The target is a carrier domain-containing protein from Streptomycetaceae, possibly a single domain of it. The site lies mainly on helices and neighboring loops, which present a mix of charged, polar and hydrophobic side chains. The binder is an antibody Fv, numbered sequentially along each chain. All structures are predicted, and all effects on binding are computed from them rather than measured.

Target sequence: MTEDEIRAAVREVALEILELEPEELADEADLEDLGGDSIMRLELVSALQQRLGVRYTVDDEVRINSVKSAVEITQNVLAS

Starting design: VH: EVQLVESGGGLVQPGGSLRLSCAASGFTLSSYGIHWVRQAPGKGLEWVGWIYARNGRTDYADSVKGRFTISADTSKNTAYLQMNSLRAEDTAVYYCARLGLISSYWGQGTLVTVSS VL: DIQMTQSPSSLSASVGDRVTITCRASQDISIFLAWYQQKPGKAPKLLIYSTSRLQSGVPSRFSGSGSGTDFTLTISSLQPEDFATYYCQQQRDLGWTFGQGTKVEIK

Structure prediction before any mutation:
């Protein structure tokens, strides 16, 4: 998958979980600042795994704080 | 809008082969995980396997590993379940599904009967 | 592999009854448990995801609870349309596994 494809998938999932409009979700924004709590973060991680067919480590899960970080972490997982 | 339609079910002899199709509309199939789930008559749901075509990954249940192969043709927006070395216990309705955490889309199912 | 065990395998109930179905996972799956409803000749329908979140359009008489390994689906007042088979399904791992199912029949 290309970076753009990963970003599109991550954005789709994040918008759905956070119930946001596309313009409300900046890729660099910390998801906690957009109303995401620890439960929504768990749901986001699980939804990404299912959407992208990947398995995140515990370290990966704690590092996913934004669309940008989710894209970067997912790129690393798909590359290994 | 999102739709999945299975086809290719039918009667086949033990040891035979059959290929099922899962035609998708309303979304790009290769951009999502596609799962096959089967249900023997009067029995529960059994996961068969999945394909994530864009990232090149597949996985299978132990009961079908080595006999079944899941593939996709992106030009036809279709996934396939190739079933080889069929056994009587493979008799089931076969569903394809796009499964996620908060959404699931299922086809109507197609019946495969493995009998002499 | 994560195995899911449902109880009971079947039950008989009357309209208006409170119905409780349990599901146990073979290992900790956190909150990642879904409940599906299936009627004869139909594909399964997602009712509840993440243990307790109702899918859009699902009546509020359905509720889910639990965490870790022990989970419960409750129907507070059974309606005629609720006679169906219910499956739990773990959402923790990509290799999806379902419980054996619980058939809810009219008494």
């Amino acid at each position: 998958m290309t970076e753009d494809e990963i970003r599109a998938a991550v954005r789709e999932v994040a918008l759905e979980i956070l119930e946001l409009e596309p313009e409300e979700l900046a890729d660099e924004a910390d998801l906690e600042d957009l109303g995401g709590d620890s439960i929504m973060r768990l749901e986001l991680v699980s939804a990404l795994q299912q959407r992208l067919g990947v398995r995140y480590t515990v370290d990966d899960e704690v590092r996913i704080n934004s669309v940008k970080s989710a894209v970067e972490i997912t790129q690393n997982v798909l590359a290994s | 809008e999102v739709q999945l339609v299975e086809s290719g079910g039918g009667l086949v002899q033990p040891g035979g082969s059959l290929r099922l199709s899962c035609a998708a509309s309303g979304f790009t199939l290769s951009s999502y995980g596609i799962h096959w789930v089967r249900q023997a008559p009067g029995k529960g749901l059994e996961w068969v396997g999945w394909i994530y075509a864009r990232n090149g990954r597949t996985d299978y249940a132990d009961s079908v590993k080595g006999r079944f192969t899941i593939s996709a043709d992106t030009s036809k927006n279709t996934a396939y379940l190739q079933m080889n070395s069929l056994r009587a216990e493979d008799t089931a309705v076969y569903y394809c599904a796009r499964l996620g955490l908060i959404s699931s889309y299922w086809g109507q199912g197609t019946l495969v009967t493995v009998s002499s | 592999d994560i195995q899911m065990t449902q109880s009971p395998s079947s039950l008989s109930a009357s309209v208006g009854d409170r119905v409780t179905i349990t599901c146990r996972a073979s290992q900790d799956i956190s909150i990642f448990l879904a409940w599906y409803q299936q009627k004869p000749g139909k594909a399964p329908k997602l009712l509840i995801y993440s243990t307790s979140r109702l899918q859009s359009g699902v009546p509020s008489r359905f509720s889910g609870s639990g965490s870790g390994t022990d989970f419960t689906l409750t129907i507070s007042s059974l309606q005629p349309e609720d006679f169906a088979t219910y499956y739990c399904q773990q959402q923790r791992d990509l290799g999806w596994t379902f419980g054996q199912g619980t058939k809810v029949e009219i008494k």

Each variant is made from, and compared with, the best design so far, called the reference. The first is heavy-chain p.Gly100Lys + light-chain p.Ser50Asn. The glycine, in CDR-H3, grazes target Gln50, and the serine, in CDR-L2, hydrogen-bonds to target Glu43. The pair is predicted to strongly disfavor complex formation. No reliable pose emerges, so contacts cannot explain the loss or assign it to either mutation.

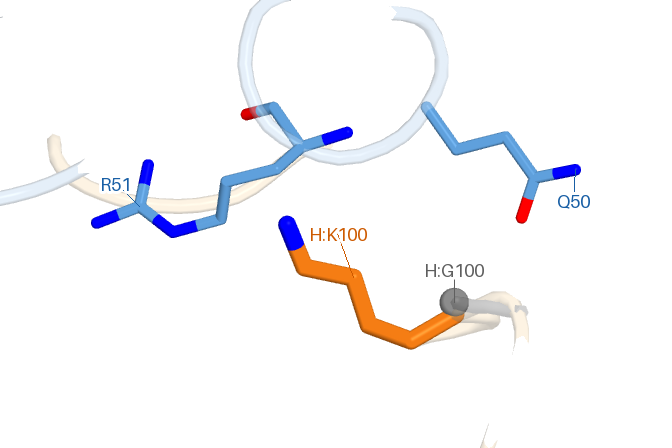
Heavy-chain p.Gly100Lys is laid onto the earlier design's pose, with the old residue gray, the new one orange, and target Gln50 and Arg51 blue. Dashes in these pictures mark polar contacts in a single prediction; the text follows the consensus of the predictions, so the two can differ.

In heavy-chain p.Gly100Ser + light-chain p.Arg92Gln, the same glycine changes along with a CDR-L3 arginine that lies near the like-charged target Arg55. With these mutations, the complex is expected to form far less readily. The binder cannot be placed with confidence, and any benefit from removing the charge repulsion is not apparent.

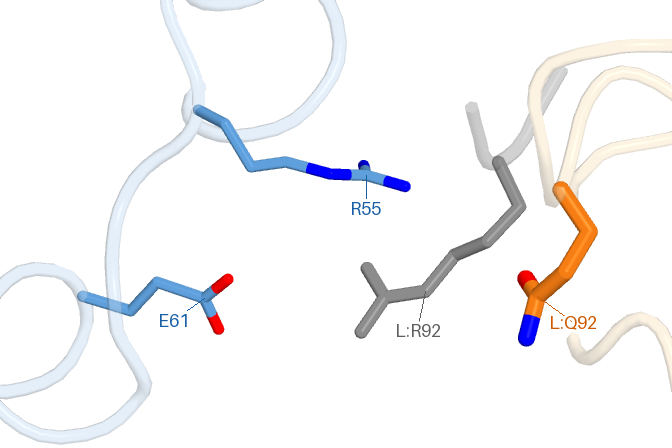
Light-chain p.Arg92Gln is shown with target Arg55 and Glu61.

Heavy-chain p.Ser31Gly alters a CDR-H1 residue whose backbone hydrogen-bonds to target Arg51. By the model's reckoning, this variant is a weaker binder than the reference. The bond survives, but heavy-chain Asn55 loses its packing against target Met1 and Leu78, and light-chain Leu94 leaves target Val54. Glycine's flexibility may shift how the loops sit.

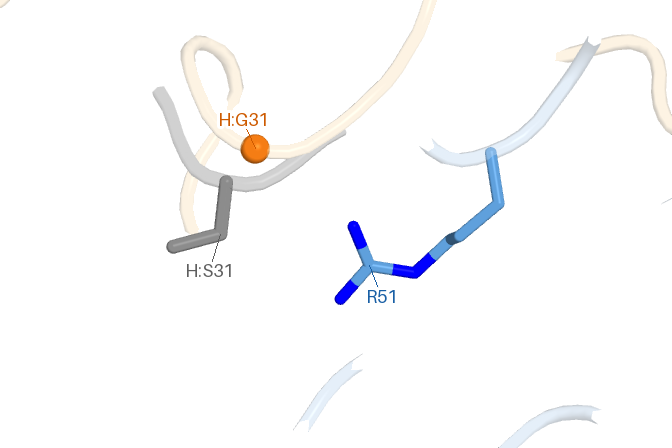
Heavy-chain p.Ser31Gly is shown with target Arg51.

Heavy-chain p.Arg54Tyr replaces a CDR-H2 arginine that rests against target Met1 and forms a salt bridge with target Glu5. Predicted binding is higher, and the variant becomes the reference. The tyrosine contacts target Met1, Leu52 and Leu78 and hydrogen-bonds to the Leu52 backbone, taking over contacts from heavy-chain Asn55. Covering this hydrophobic patch appears to be worth more than the salt bridge.

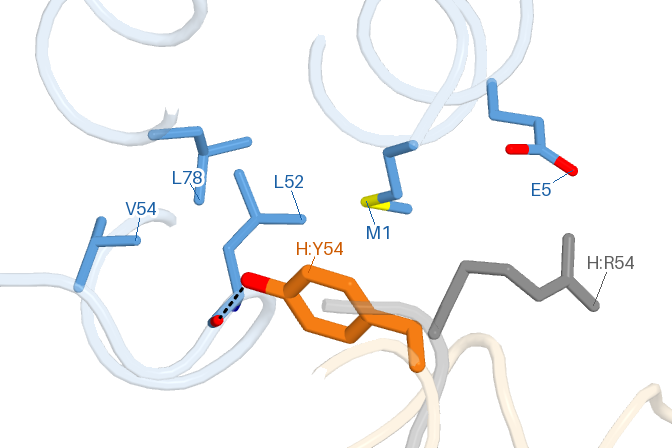
Heavy-chain p.Arg54Tyr is shown with target Met1, Glu5, Leu52, Val54 and Leu78.

Heavy-chain p.Ser31Gly + light-chain p.Trp96Phe changes the serine bonded through its backbone to target Arg51 and a CDR-L3 tryptophan that now only brushes target Gln50. Against the reference, the pair likely wins on predicted binding, and both mutations are carried forward. The glycine keeps the backbone bond, and the phenylalanine packs against target Gln50. Light-chain Arg53 gains a hydrogen bond to the backbone of target Ile17, while heavy-chain Tyr54 loses its packing with target Leu52. The smaller ring may fit better, since the glycine alone was unfavorable in the starting design, but no variant isolates it.

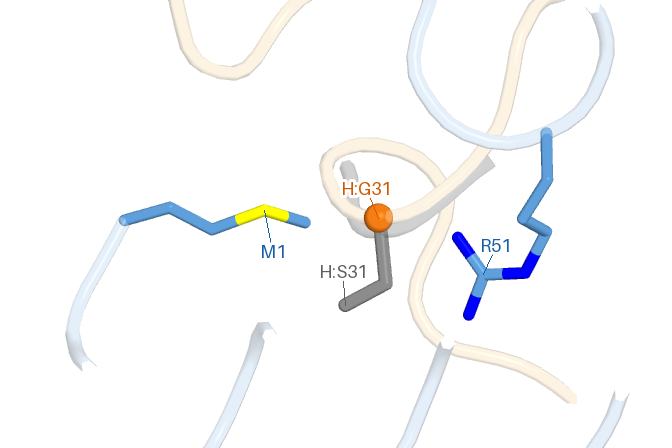
Heavy-chain p.Ser31Gly is shown with target Met1 and Arg51.

Heavy-chain p.Gly100Asp adds an acidic side chain where the glycine grazes target Gln50. The mutation is predicted to favor complex formation and joins the reference. The aspartate lies against target Gln50 and Arg51 and forms a salt bridge with the latter. Heavy-chain Ile102 also reaches target Val13, and light-chain Tyr49 hydrogen-bonds to target Glu16. These gains seem to outweigh the loss of CDR-H1 hydrogen bonds to target Glu12 and Arg51, and the new proximity of heavy-chain Arg98 to that arginine.

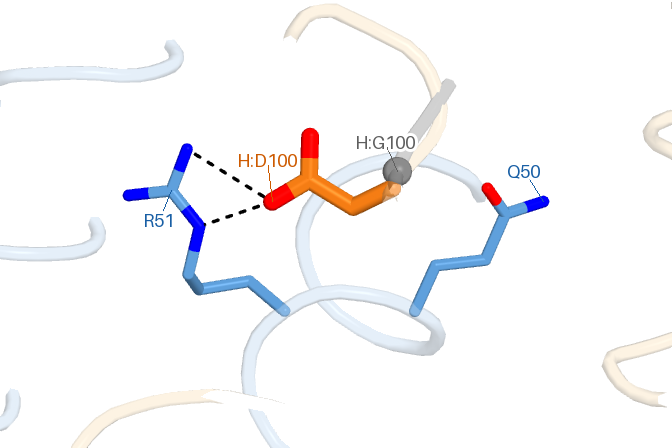
Heavy-chain p.Gly100Asp is shown with target Gln50 and Arg51.

Light-chain p.Tyr49Leu replaces the framework tyrosine that touches and hydrogen-bonds to target Glu16. The complex is expected to form much less readily. Leucine, shorter and lacking a hydroxyl, makes no lasting contact. The salt bridge from heavy-chain Asp100 to target Arg51 also disappears as the CDR-H1 hydrogen bonds return, suggesting that the tyrosine helps position the whole interface.

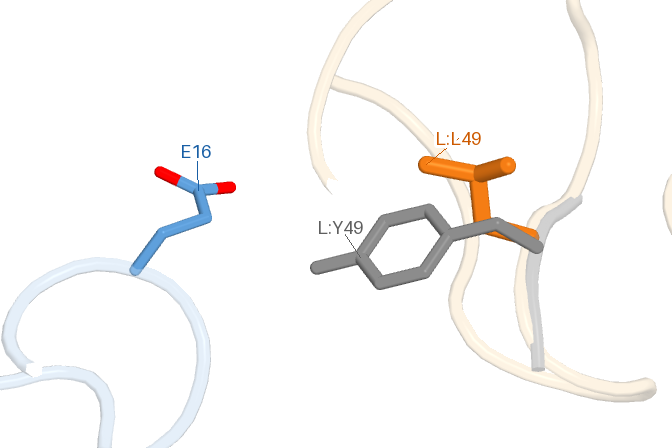
Light-chain p.Tyr49Leu is shown with target Glu16.

Heavy-chain p.Tyr52Gln + p.Leu99Met alters two loops. The CDR-H2 tyrosine hydrogen-bonds to the backbone of target Gln50 and covers target Leu52 and Gly53, while the CDR-H3 leucine hardly reaches target Gln50. The model makes this variant a weaker binder than the reference. The glutamine bonds to the backbone of target Arg51 and Leu52 but no longer covers Gly53, and the methionine has no stable contact. Heavy-chain Arg57 also approaches the like-charged target Arg55. Lost aromatic packing may contribute, though the two mutations are not separated.

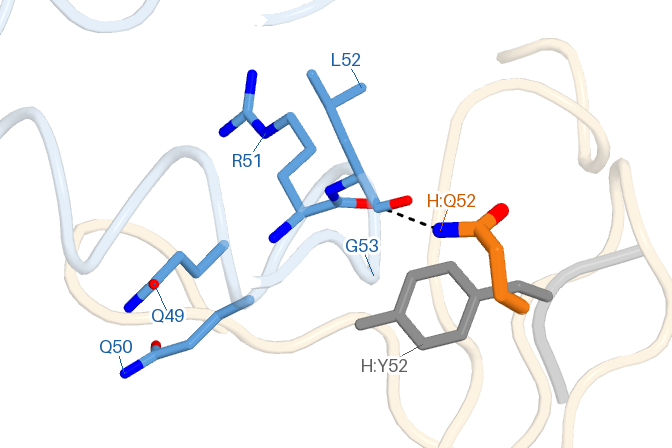
Heavy-chain p.Tyr52Gln is shown with target Gln49 through Gly53.

Light-chain p.Arg53Asn changes a CDR-L2 arginine that forms salt bridges with target Glu19 and Glu43 and bonds to the backbone of target Ile17. Computed binding is lower. The asparagine makes only a hydrogen bond to target Glu43, and light-chain Tyr49 loses its bond to target Glu16. A short, neutral side chain probably cannot span this acidic patch.

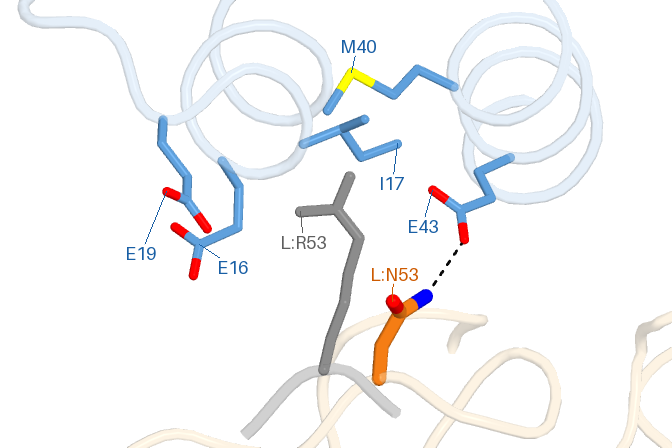
Light-chain p.Arg53Asn is shown with target Glu16, Ile17, Glu19, Met40 and Glu43.

Heavy-chain p.Arg98Thr removes the CDR-H3 positive charge near target Arg51. It likely ties on predicted binding, and the reference is unchanged. The threonine makes no persistent contact, so the repulsion it relieves may have cost little.

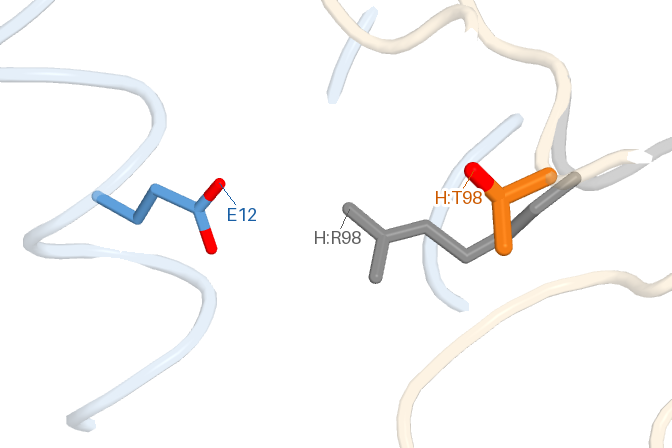
Heavy-chain p.Arg98Thr is shown with target Glu12.

Heavy-chain p.Asp100Ser + light-chain p.Arg92Lys replaces the aspartate paired with target Arg51 and an arginine that now skims target Gln50. The pair is predicted to strongly disfavor complex formation. The serine only brushes target Gln50, and the lysine finds no steady partner. Loss of the salt bridge is a plausible cause, although the lysine may contribute.

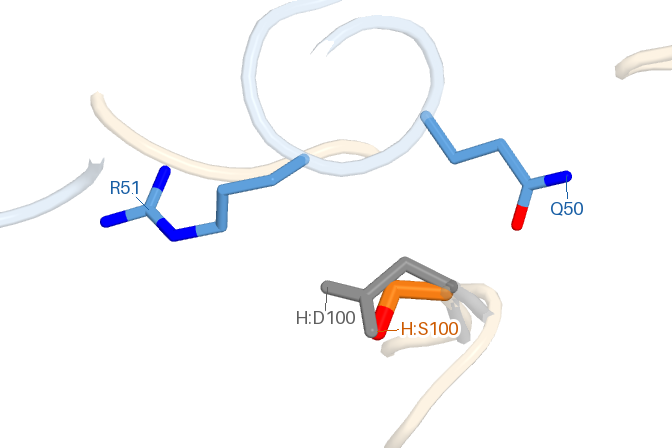
Heavy-chain p.Asp100Ser is shown with target Gln50 and Arg51.

Heavy-chain p.Tyr54Ile exchanges the tyrosine that contacts target Met1 and Leu78 and bonds to the backbone of target Leu52. The complex is expected to form about as readily, and the reference keeps tyrosine. Isoleucine preserves the local packing without the hydrogen bond, while heavy-chain Ile102 loses contact with target Ile17. Hydrophobic coverage therefore seems to be the main requirement here.

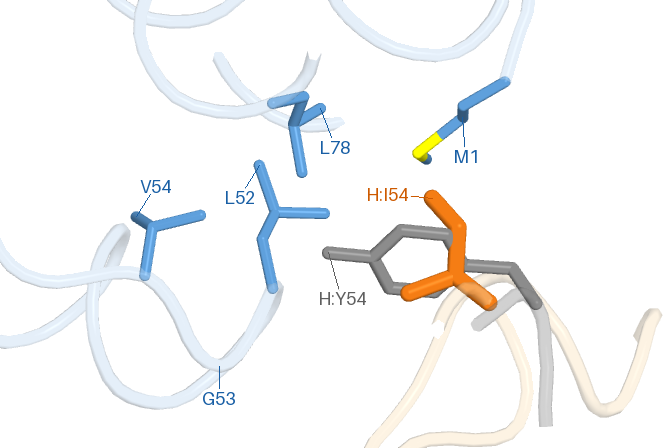
Heavy-chain p.Tyr54Ile is shown with target Met1, Leu52, Gly53, Val54 and Leu78.

Light-chain p.Phe32Ala replaces a CDR-L1 ring lying against target Leu42 and Ser46. By the model's reckoning, the variant is a far weaker binder than the reference. Alanine makes no lasting contact, and heavy-chain Asp100 loses its salt bridge to target Arg51, although light-chain Asp93 gains one to target Arg55. The ring's bulk probably helps seat the binder on this helix.

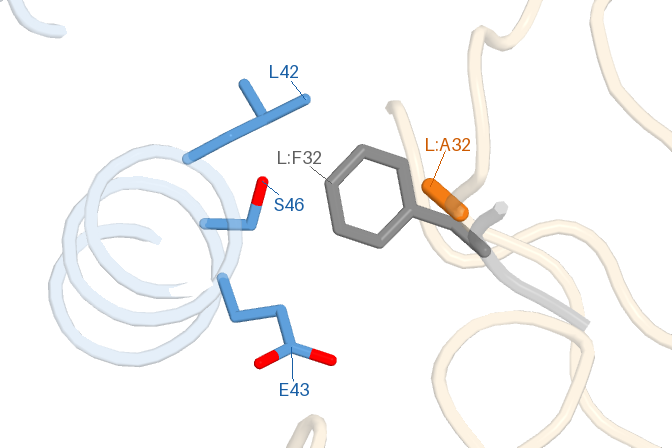
Light-chain p.Phe32Ala is shown with target Leu42, Glu43 and Ser46.

Heavy-chain p.Asp100Lys + p.Ile102Gly changes the partner of target Arg51 and a CDR-H3 isoleucine that contacts target Val13, Glu16 and Ile17. Predicted binding is far lower. There is no dependable pose from which to read contacts. Charge repulsion and lost hydrophobic packing are both plausible, but cannot be told apart.

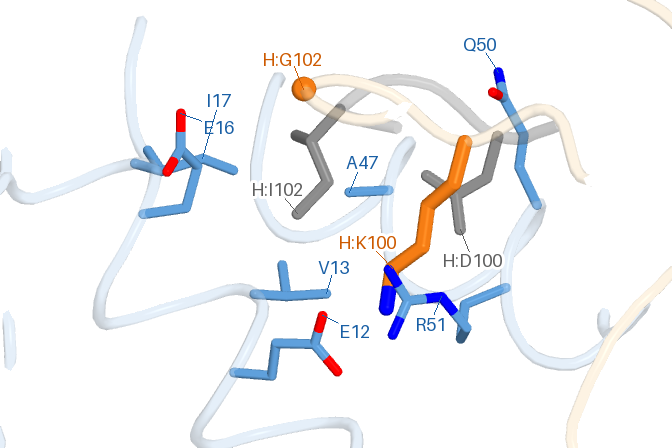
Heavy-chain p.Asp100Lys + p.Ile102Gly is laid onto the earlier design's pose, with target residues including Val13, Glu16, Ile17, Gln50 and Arg51.

Heavy-chain p.Gly31Glu adds a side chain where the glycine lightly touches target Met1, Arg51 and Leu52. Against the reference, it likely loses by a wide margin on predicted binding. The glutamate regains the backbone bond to target Arg51 but presses against target Glu5, and the salt bridge from heavy-chain Asp100 is lost. Repulsion between the glutamates is a probable cause.

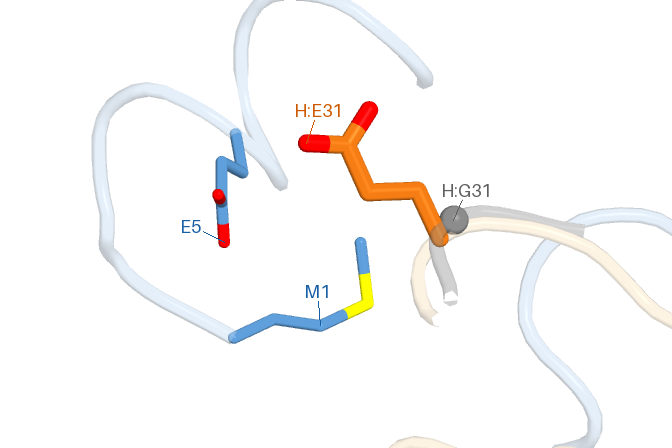
Heavy-chain p.Gly31Glu is shown with target Met1 and Glu5.

Light-chain p.Ser50Gly changes the serine that touches and hydrogen-bonds to target Glu43. The mutation is predicted to strongly disfavor complex formation. Glycine scarcely reaches that glutamate, and light-chain Tyr49 loses its bond to target Glu16. The serine hydroxyl may anchor CDR-L2 on the acidic surface.

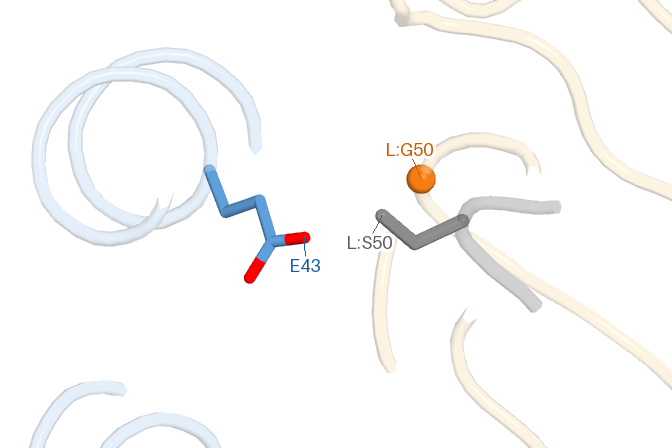
Light-chain p.Ser50Gly is shown with target Glu43.

Light-chain p.Asp93Leu replaces a CDR-L3 aspartate with no stable target contact in the reference. The complex is expected to form far less readily. No reliable pose is found, and the contacts do not explain the result. The aspartate pairs with target Arg55 in the starting design, so its charge may still matter, or it may support the loop's shape.

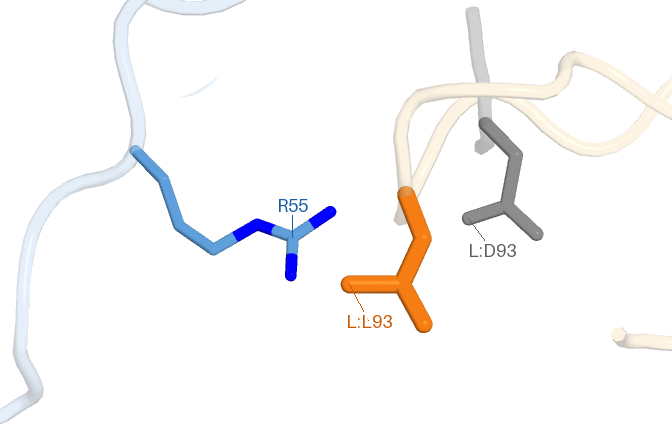
Light-chain p.Asp93Leu is shown with target Arg55.

The best design overall carries heavy-chain p.Ser31Gly + p.Arg54Tyr + p.Gly100Asp and light-chain p.Trp96Phe. Its interface is modelled with confidence, and its predicted binding is far better than that of the starting design.

Final design: VH: EVQLVESGGGLVQPGGSLRLSCAASGFTLSGYGIHWVRQAPGKGLEWVGWIYAYNGRTDYADSVKGRFTISADTSKNTAYLQMNSLRAEDTAVYYCARLDLISSYWGQGTLVTVSS VL: DIQMTQSPSSLSASVGDRVTITCRASQDISIFLAWYQQKPGKAPKLLIYSTSRLQSGVPSRFSGSGSGTDFTLTISSLQPEDFATYYCQQQRDLGFTFGQGTKVEIK

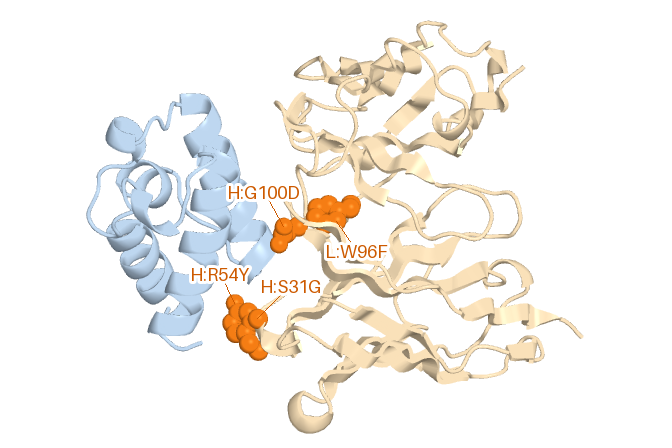
The whole final complex is shown with the target pale blue, the binder pale orange, and side chains that differ from the start as orange spheres.

For this target, the predictions favor matching each patch with its own chemistry. On the heavy chain, they favor aspartate at position 100 opposite target Arg51, and a sizable hydrophobic residue, tyrosine or isoleucine, at position 54 over target Met1 and Leu78. Heavy-chain Tyr52 and Ile102 and light-chain Phe96 add packing, though each is tested only alongside another mutation. On the light chain, Tyr49, Ser50 and Arg53 supply hydrogen-bond donors and positive charge to target Glu16, Glu19 and Glu43, and Phe32 lays a ring against target Leu42 and Ser46. The predictions argue against shortening these four light-chain side chains, placing glutamate at heavy-chain position 31 beside target Glu5, or exchanging light-chain Asp93 for leucine, even though that aspartate makes no steady contact in the final complex.